Mutational analysis of a minibinder against a D-Ala-D-Ala carboxypeptidase family metallohydrolase

The target is a D-Ala-D-Ala carboxypeptidase family metallohydrolase from Pseudooceanicola sp.

Target sequence: MHCTRRCALNGLAFFRPSETQCKCGCGHDIDPRLLDRLNRLRYRCNFPLILHSGARCIKHNAAVGGAKASTHLAGLAADIRWPVAPWDRVKLLREAVELGFSGFGFYTTFLHLDIRHIQGRSDSAWTGV

Starting minibinder sequence: MFEKAIEKILNEVELDETEQKQIKELVKKFRRRIKKARKKGESPRGVYGKLLKSLYDIYEKNQ

Co-folded model of the target and the binder:
């Protein structure tokens, strides 16, 4: 049995572990609550979501210049490549707001999305390079 | 911040004169609502949601 999308038997399964785990290869992966929201986001957007980053371990987070309090460390964040079509970008934002994402980082090539409210953190939006 | 990101995205869209006017007025209206929510200490999340829905409705109607 080859279940490349974490077994569709439990509902939506659009993302492989290789897409969401820390890029260093340590095996640190995203929180199931984030995975559920990402699956729903993918379904509602109805276009592929390409992750630039998912979970990050402490070592990898430091290596890429991530903040000490990065939501990626807790597996509560994903960086999603902006879709090419501007209206798909609007759709991505609309669906992310509706699915209760609470942190929005607007970067040049990707959108950072997180569910920081699970950590008791306030809604936040920022820009980056 | 959120509203500025939306404007940046929309600058890349080919819009006719009617669409440009509709979107300009919509963004202006929602900037006031966002400012009002922030003055009350409320999260503007619901306002952003309504803005994004309204923007997408304009797009869909013009297909």
């Amino acid at each position: 049995m080859h279940c490349t999308r974490r077994c569709a038997l439990n509902g939506l399964a659009f993302f492989r572990p290789s897409e969401t785990q820390c890029k260093c290869g340590c095996g640190h992966d995203i929180d199931p609550r984030l995975l559920d929201r990402l699956n729903r986001l993918r379904y509602r957007c109805n276009f592929p979501l390409i992750l630039h980053s998912g979970a990050r371990c402490i070592k990898h987070n430091a290596a890429v210049g991530g903040a000490k309090a990065s939501t990626h460390l807790a597996g509560l964040a994903a960086d999603i490549r902006w879709p090419v079509a501007p209206w798909d970008r609007v759709k991505l934002l609309r669906e992310a707001v509706e699915l209760g994402f609470s942190g929005f980082g607007f970067y040049t090539t990707f959108l950072h999305l997180d569910i920081r409210h699970i950590q008791g953190r306030s809604d936040s939006a920022w820009t980056g390079v | 911040m959120f509203e500025k990101a939306i404007e940046k995205i929309l600058n890349e869209v080919e819009l006719d004169e009617t669409e440009q006017k509709q979107i300009k007025e919509l963004v202006k209206k929602f900037r006031r609502r966002i400012k009002k929510a922030r003055k009350k200490g409320e999260s503007p999340r619901g306002v952003y949601g309504k803005l994004l829905k309204s923007l997408y409705d304009i797009y869909e109607k013009n297909q």

All structures and binding effects described here are computed estimates, and none has been tested by experiment.

Step 1. Binding by the L10Y/E12V/L55K variant is predicted to trail far behind that of the starting design, the current lead. In the lead, Leu10 of the first helix rests against target Trp87, Glu12 forms a salt bridge with target Arg89, and Leu55 of the third helix grazes target Trp87 and Val90. The variant cannot be placed reliably on the target, so its contacts are unknown. A bulkier ring, a lost ion pair and a charge beside nonpolar residues could each contribute.

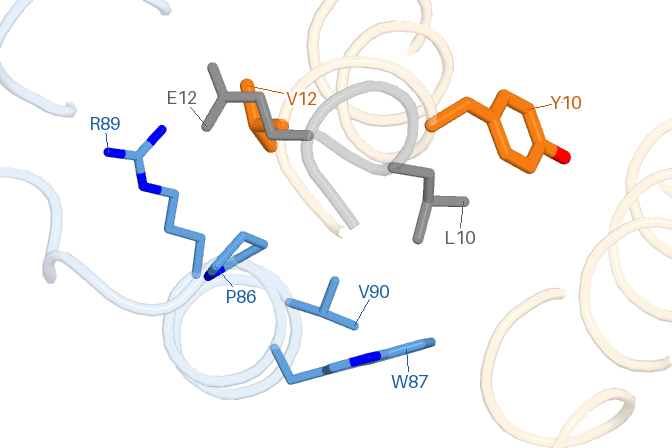
E12V and L10Y overlaid on the earlier pose near target Pro86, Trp87, Arg89 and Val90, with old side chains gray, new ones orange and target residues blue. Here and below, any dashes link polar atoms that lie close in one sampled model; the text counts only contacts that most of the models share.

Step 2. With M1F/I6V/L52K, predicted binding gets much worse, and no dependable complex emerges. The lead's terminal Met1 lies against target Trp126 and Thr127, while its Ile6 only brushes target Leu93. Binder Leu52, in the third helix, meets target Leu93 and Arg94. Lysine there would bring a positive charge to a leucine and an arginine, a plausible liability, although the three mutations cannot be separated.

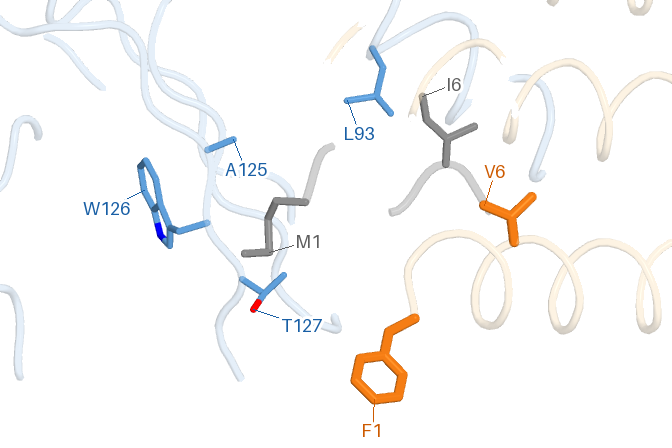
M1F and I6V overlaid on the earlier pose, with target Leu93, Ala125, Trp126 and Thr127.

Step 3. All told, the I9V/R45T/L52D variant is expected to bind far more weakly, and its position on the target is unresolved. In the lead, Ile9 contacts target Pro86 and Arg89. Arg45, in the binder's third helix, lies against target Ser102, hydrogen-bonds to the Phe101 backbone and pairs with Asp123. Valine and threonine shorten the reach of these positions, while aspartate replaces the nonpolar surface that binder Leu52 offers target Leu93.

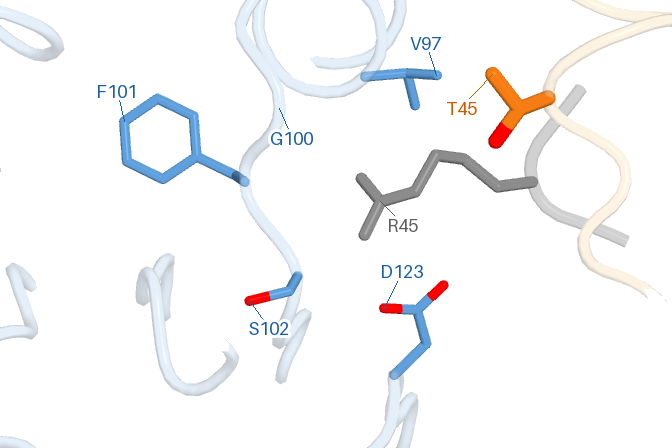
R45T overlaid on the earlier pose, with target Val97, Phe101, Ser102 and Asp123.

Step 4. If we introduce F2V/I9Y/L55I, we see much looser predicted binding. The lead's Phe2 covers a hydrophobic patch formed by target Val97, Phe104 and Phe106, which valine may be too short to span. Tyrosine at binder position 9 may crowd target Pro86 and Arg89, whereas L55I alters only a marginal contact. These remain conjectures, since the model finds no trustworthy arrangement for the pair.

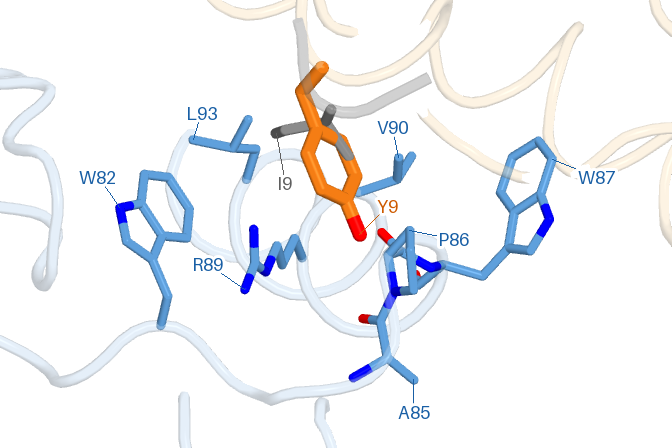
I9Y overlaid on the earlier pose, with target residues including Trp82, Pro86, Trp87 and Arg89.

Step 5. Modeled binding by the F2L/L55M/Y56W variant falls far short of the current lead's, and its placement is uncertain. Tyr56, in the lead's third helix, sits against target Trp87, Lys91 and Arg94, where a ring can contact both the indole and the long basic side chains. Tryptophan keeps the aromatic character but needs more room. Because binder positions 2 and 55 also change while staying hydrophobic, the result suggests that conserving chemical class is not enough.

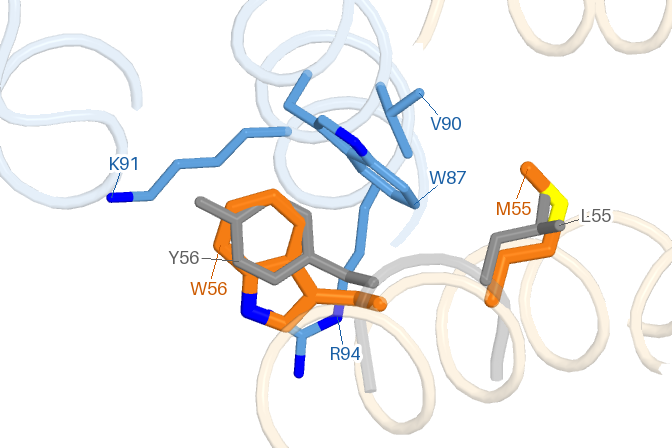
Y56W and L55M, with target Trp87, Val90, Lys91 and Arg94.

Step 6. When it comes to F2M/A5W/L52Y, computed binding deteriorates sharply, again without a credible binding mode. The lead's small Ala5 lies directly against target Phe106, and its Leu52 against target Leu93 and Arg94. Large rings at both sites could hold the binder's helices away from the surface. The contribution of the flexible methionine that replaces binder Phe2 cannot be judged here.

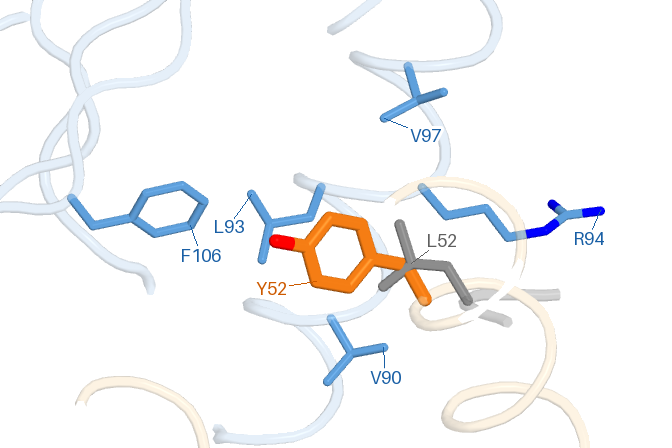
L52Y, with target Val90, Leu93, Arg94, Val97 and Phe106.

Step 7. Overall, the M1R/K53P/Y56R variant is predicted to bind much more weakly. The lead's Lys53 and Tyr56 both contact target Arg94. Proline at position 53 may distort the binder's third helix, and arginine at 56 would add positive charge near target Lys91 and Arg94. M1R also puts a charge where methionine meets target Trp126. No reliable complex is available to distinguish these explanations.

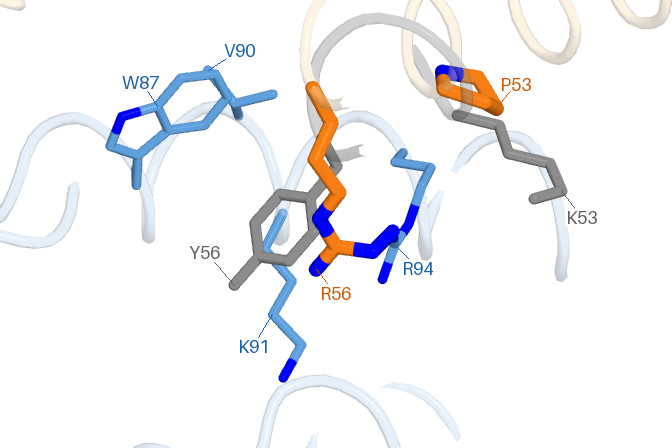
Y56R and K53P, with target Trp87, Val90, Lys91 and Arg94.

Step 8. Introducing F2M/A5E gives tighter predicted binding, and this variant becomes the current lead. Binder Met2 retains the contacts with target Phe104 and Phe106 but gives up the one with Val97. Binder Glu5 still lies against target Phe106 and now reaches Thr127, whose hydroxyl is a suitable partner for a carboxylate. Either mutation may be responsible. Since F2M also appears in step 6, the loss there probably reflects its companions.

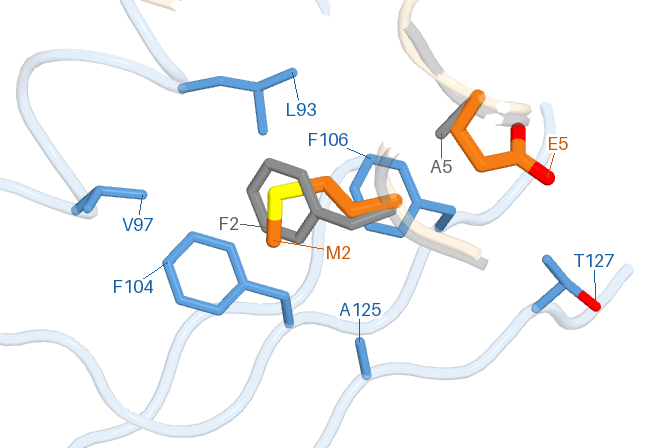
F2M and A5E, with target residues including Val97, Phe104, Phe106 and Thr127.

Step 9. Predicted binding by the V13I/R45L/Y59H variant surpasses that of the current lead, and all three mutations are carried forward. Ile13, in a binder loop, keeps valine's contacts with target Pro86 and Trp87 using a larger side chain. Binder Leu45 gives up arginine's backbone hydrogen bond and salt bridge, resting instead against target Phe104 and Asp123, and binder Ser43 gains close contact with Asp123. Binder His59 stays against target Trp87 and adds a hydrogen bond to it. The polar interactions of the binder's Arg45 thus appear dispensable in this combination.

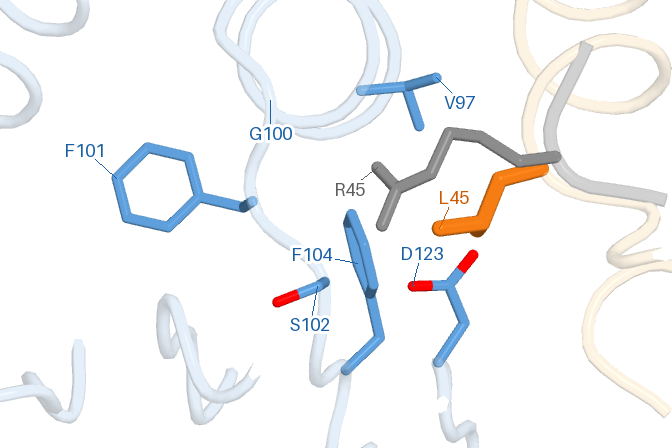
R45L, with target residues including Phe101, Ser102, Phe104 and Asp123.

Step 10. With I13L/I23V/L45N, expected binding gets worse. Binder Leu13 still meets target Pro86 and Trp87, but the shorter Val23, in the second helix, no longer reaches Trp87. Binder Asn45 hydrogen-bonds to target Asp123 while losing Phe104, and the close fit of binder Ser43 against Asp123 also disappears. The new hydrogen bond apparently does not repay the lost packing.

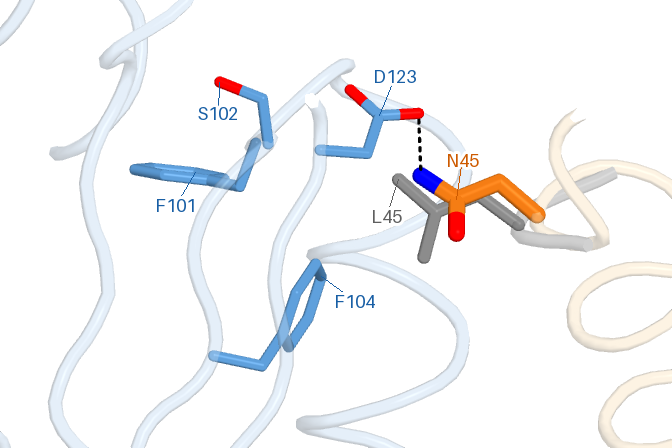
L45N, with target Phe101, Ser102, Phe104 and Asp123.

Step 11. All told, the L52Y/K53Q variant is computed to bind far more weakly. Binder Tyr52 keeps target Leu93 and Arg94 and adds Val97, while binder Gln53 still contacts Arg94. Elsewhere, the binder's Met2 gains target Ala125 and its Leu45 gains Ser102, but its Glu5 loses a hydrogen bond that the lead makes to target Thr127, and its Ile23 leaves Trp87. The larger ring may shift the whole binder, although the contacts alone hardly explain so large a decline.

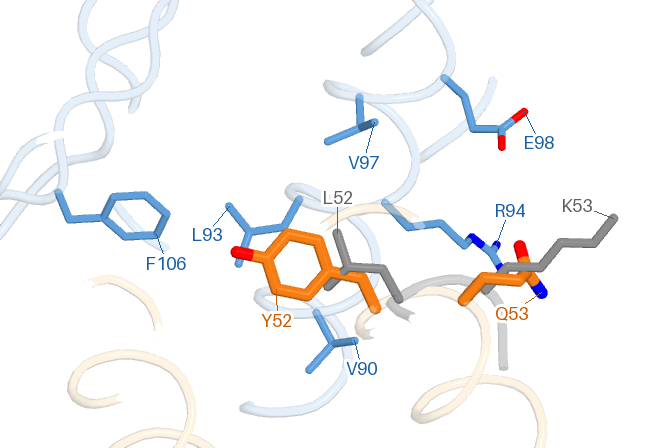
L52Y and K53Q, with target residues including Leu93, Arg94 and Val97.

Step 12. If we introduce E12T/V27Q/G46K, we see tighter modeled binding, and the variant is adopted as the current lead. Binder Thr12 abandons glutamate's salt bridge with target Arg89 and only skims Pro86. Binder positions 27 and 46 make no persistent target contact before or after, so the contacts do not explain the gain. Replacing glycine with lysine may stabilize the third helix. The result also makes the lost salt bridge a less likely cause of the decline in step 1.

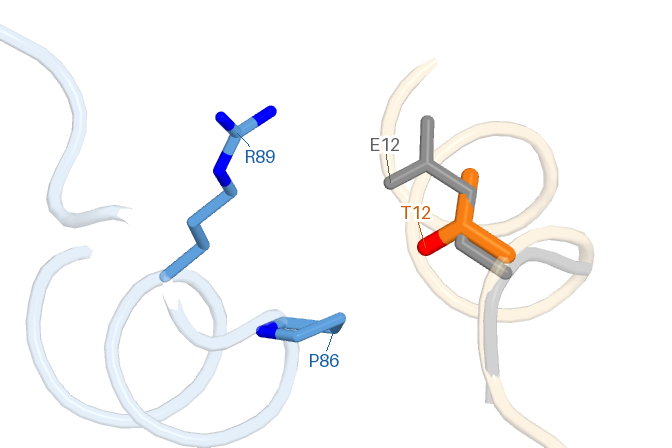
E12T, with target Pro86 and Arg89.

Step 13. Binding by the L10M/L45I/G49N variant is predicted to lag far behind that of the current lead. Binder Met10 preserves the contact with target Trp87. Binder Ile45 keeps target Ser102, Phe104 and Asp123 and adds Val97, which binder Asn49 also meets more fully than glycine does. However, the binder's Met1 loses target Ala125, and its Glu5 touches Thr127 without the hydrogen bond. As in step 11, added bulk near target Val97 coincides with a disturbance at the binder's N-terminus, perhaps because the binder is tilted.

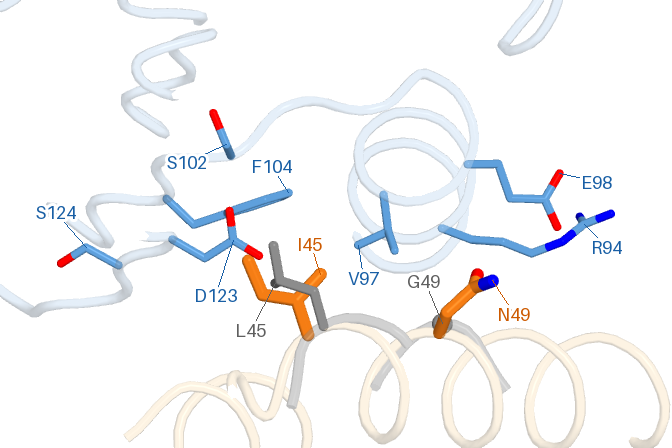
L45I and G49N, with target residues including Val97, Ser102, Phe104 and Asp123.

Step 14. When it comes to L45Q/L52M/K53D, predicted binding gets much worse. Binder Gln45 retains target Phe104 and Asp123 but loses Ser102, and binder Met52 extends beyond target Leu93 and Arg94 to Val97. Where the lead's Lys53 only grazes target Arg94, Asp53 forms a salt bridge with it, but also approaches the like charge of target Glu98. Repulsion may offset the ion pair, and binder Leu10 additionally loses contact with target Trp87.

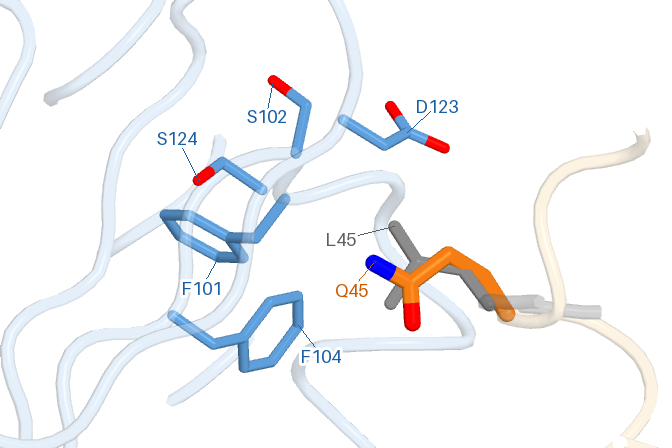
L45Q, with target residues including Ser102, Phe104 and Asp123.

Step 15. Taken together, L10E/L45H is expected to weaken binding greatly, leaving no well-defined complex. The lead's Leu10 lies against target Trp87, and its Leu45 against target Ser102, Phe104 and Asp123. Glutamate would put a charge beside the indole, and histidine a rigid polar ring beside the phenylalanine. Either could disrupt a site that leucine appears to fit.

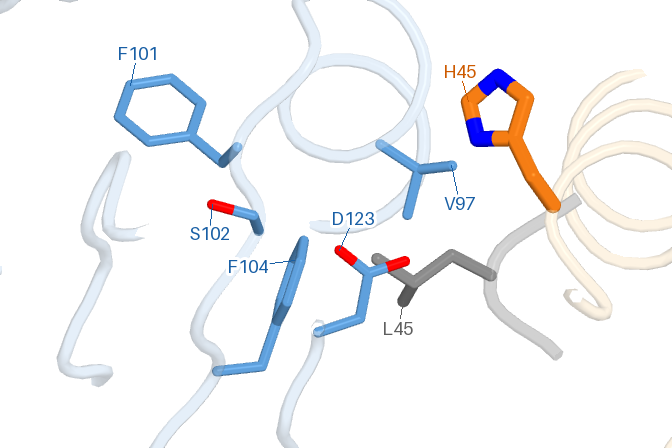
L45H overlaid on the earlier pose, with target residues including Ser102, Phe104 and Asp123.

Step 16. Introducing L15M/K35R/I58V leaves predicted binding about steady, so the current lead is retained. Methionine at binder loop position 15 touches target Trp87 as lightly as leucine does. Binder positions 35 and 58 have no lasting target contact in either design, consistent with a tolerance for conservative changes at the periphery.

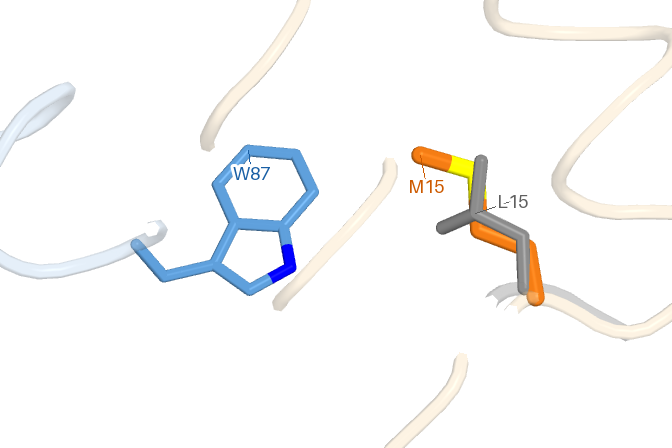
L15M, with target Trp87.

The best design is therefore that of step 12, carrying F2M/A5E/E12T/V13I/V27Q/R45L/G46K/Y59H. It is predicted to bind far better than the starting design, and its interface is modeled with confidence.

Final minibinder sequence: MMEKEIEKILNTIELDETEQKQIKELQKKFRRRIKKARKKGESPLKVYGKLLKSLYDIHEKNQ

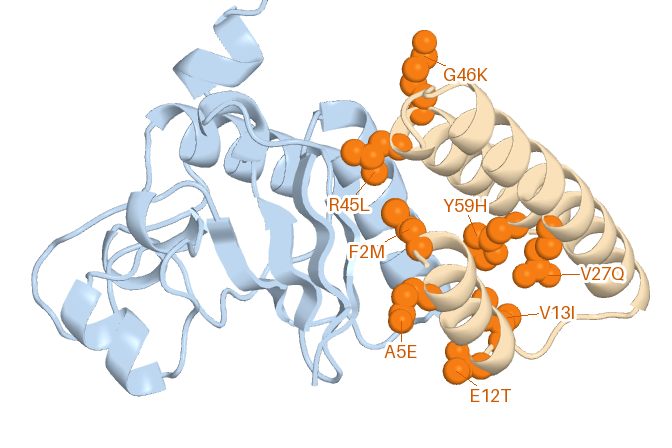
The whole final complex, with the target pale blue, the binder pale orange and side chains that differ from the start shown as orange spheres.

The predictions favor a binder that surrounds target Trp87 with aliphatic side chains at positions 10 and 13, tyrosine at 56 and a hydrogen-bonding histidine at 59. Binder Ile9 covers the adjoining target Trp82, Pro86 and Arg89, and binder Leu52 meets target Leu93 and Arg94. Along the target's strands, the favored arrangement places binder Met1 against Ala125 and Trp126, Met2 against Phe104 and Phe106, and Glu5 against Phe106 with a hydrogen bond to Thr127. Binder Leu45 lies against target Ser102, Phe104 and Asp123, while binder Ser43 hydrogen-bonds to Asp123.

The predictions disfavor replacing the binder's leucines at 10, 45 and 52, even with other hydrophobic residues, as well as adding bulk near target Val97 or an acid near target Glu98. Salt bridges to target Arg89 and Asp123 appear unnecessary. Because every step combines mutations, these preferences are inferences, but together they favor closely fitted nonpolar side chains supported by well-placed hydrogen bonds.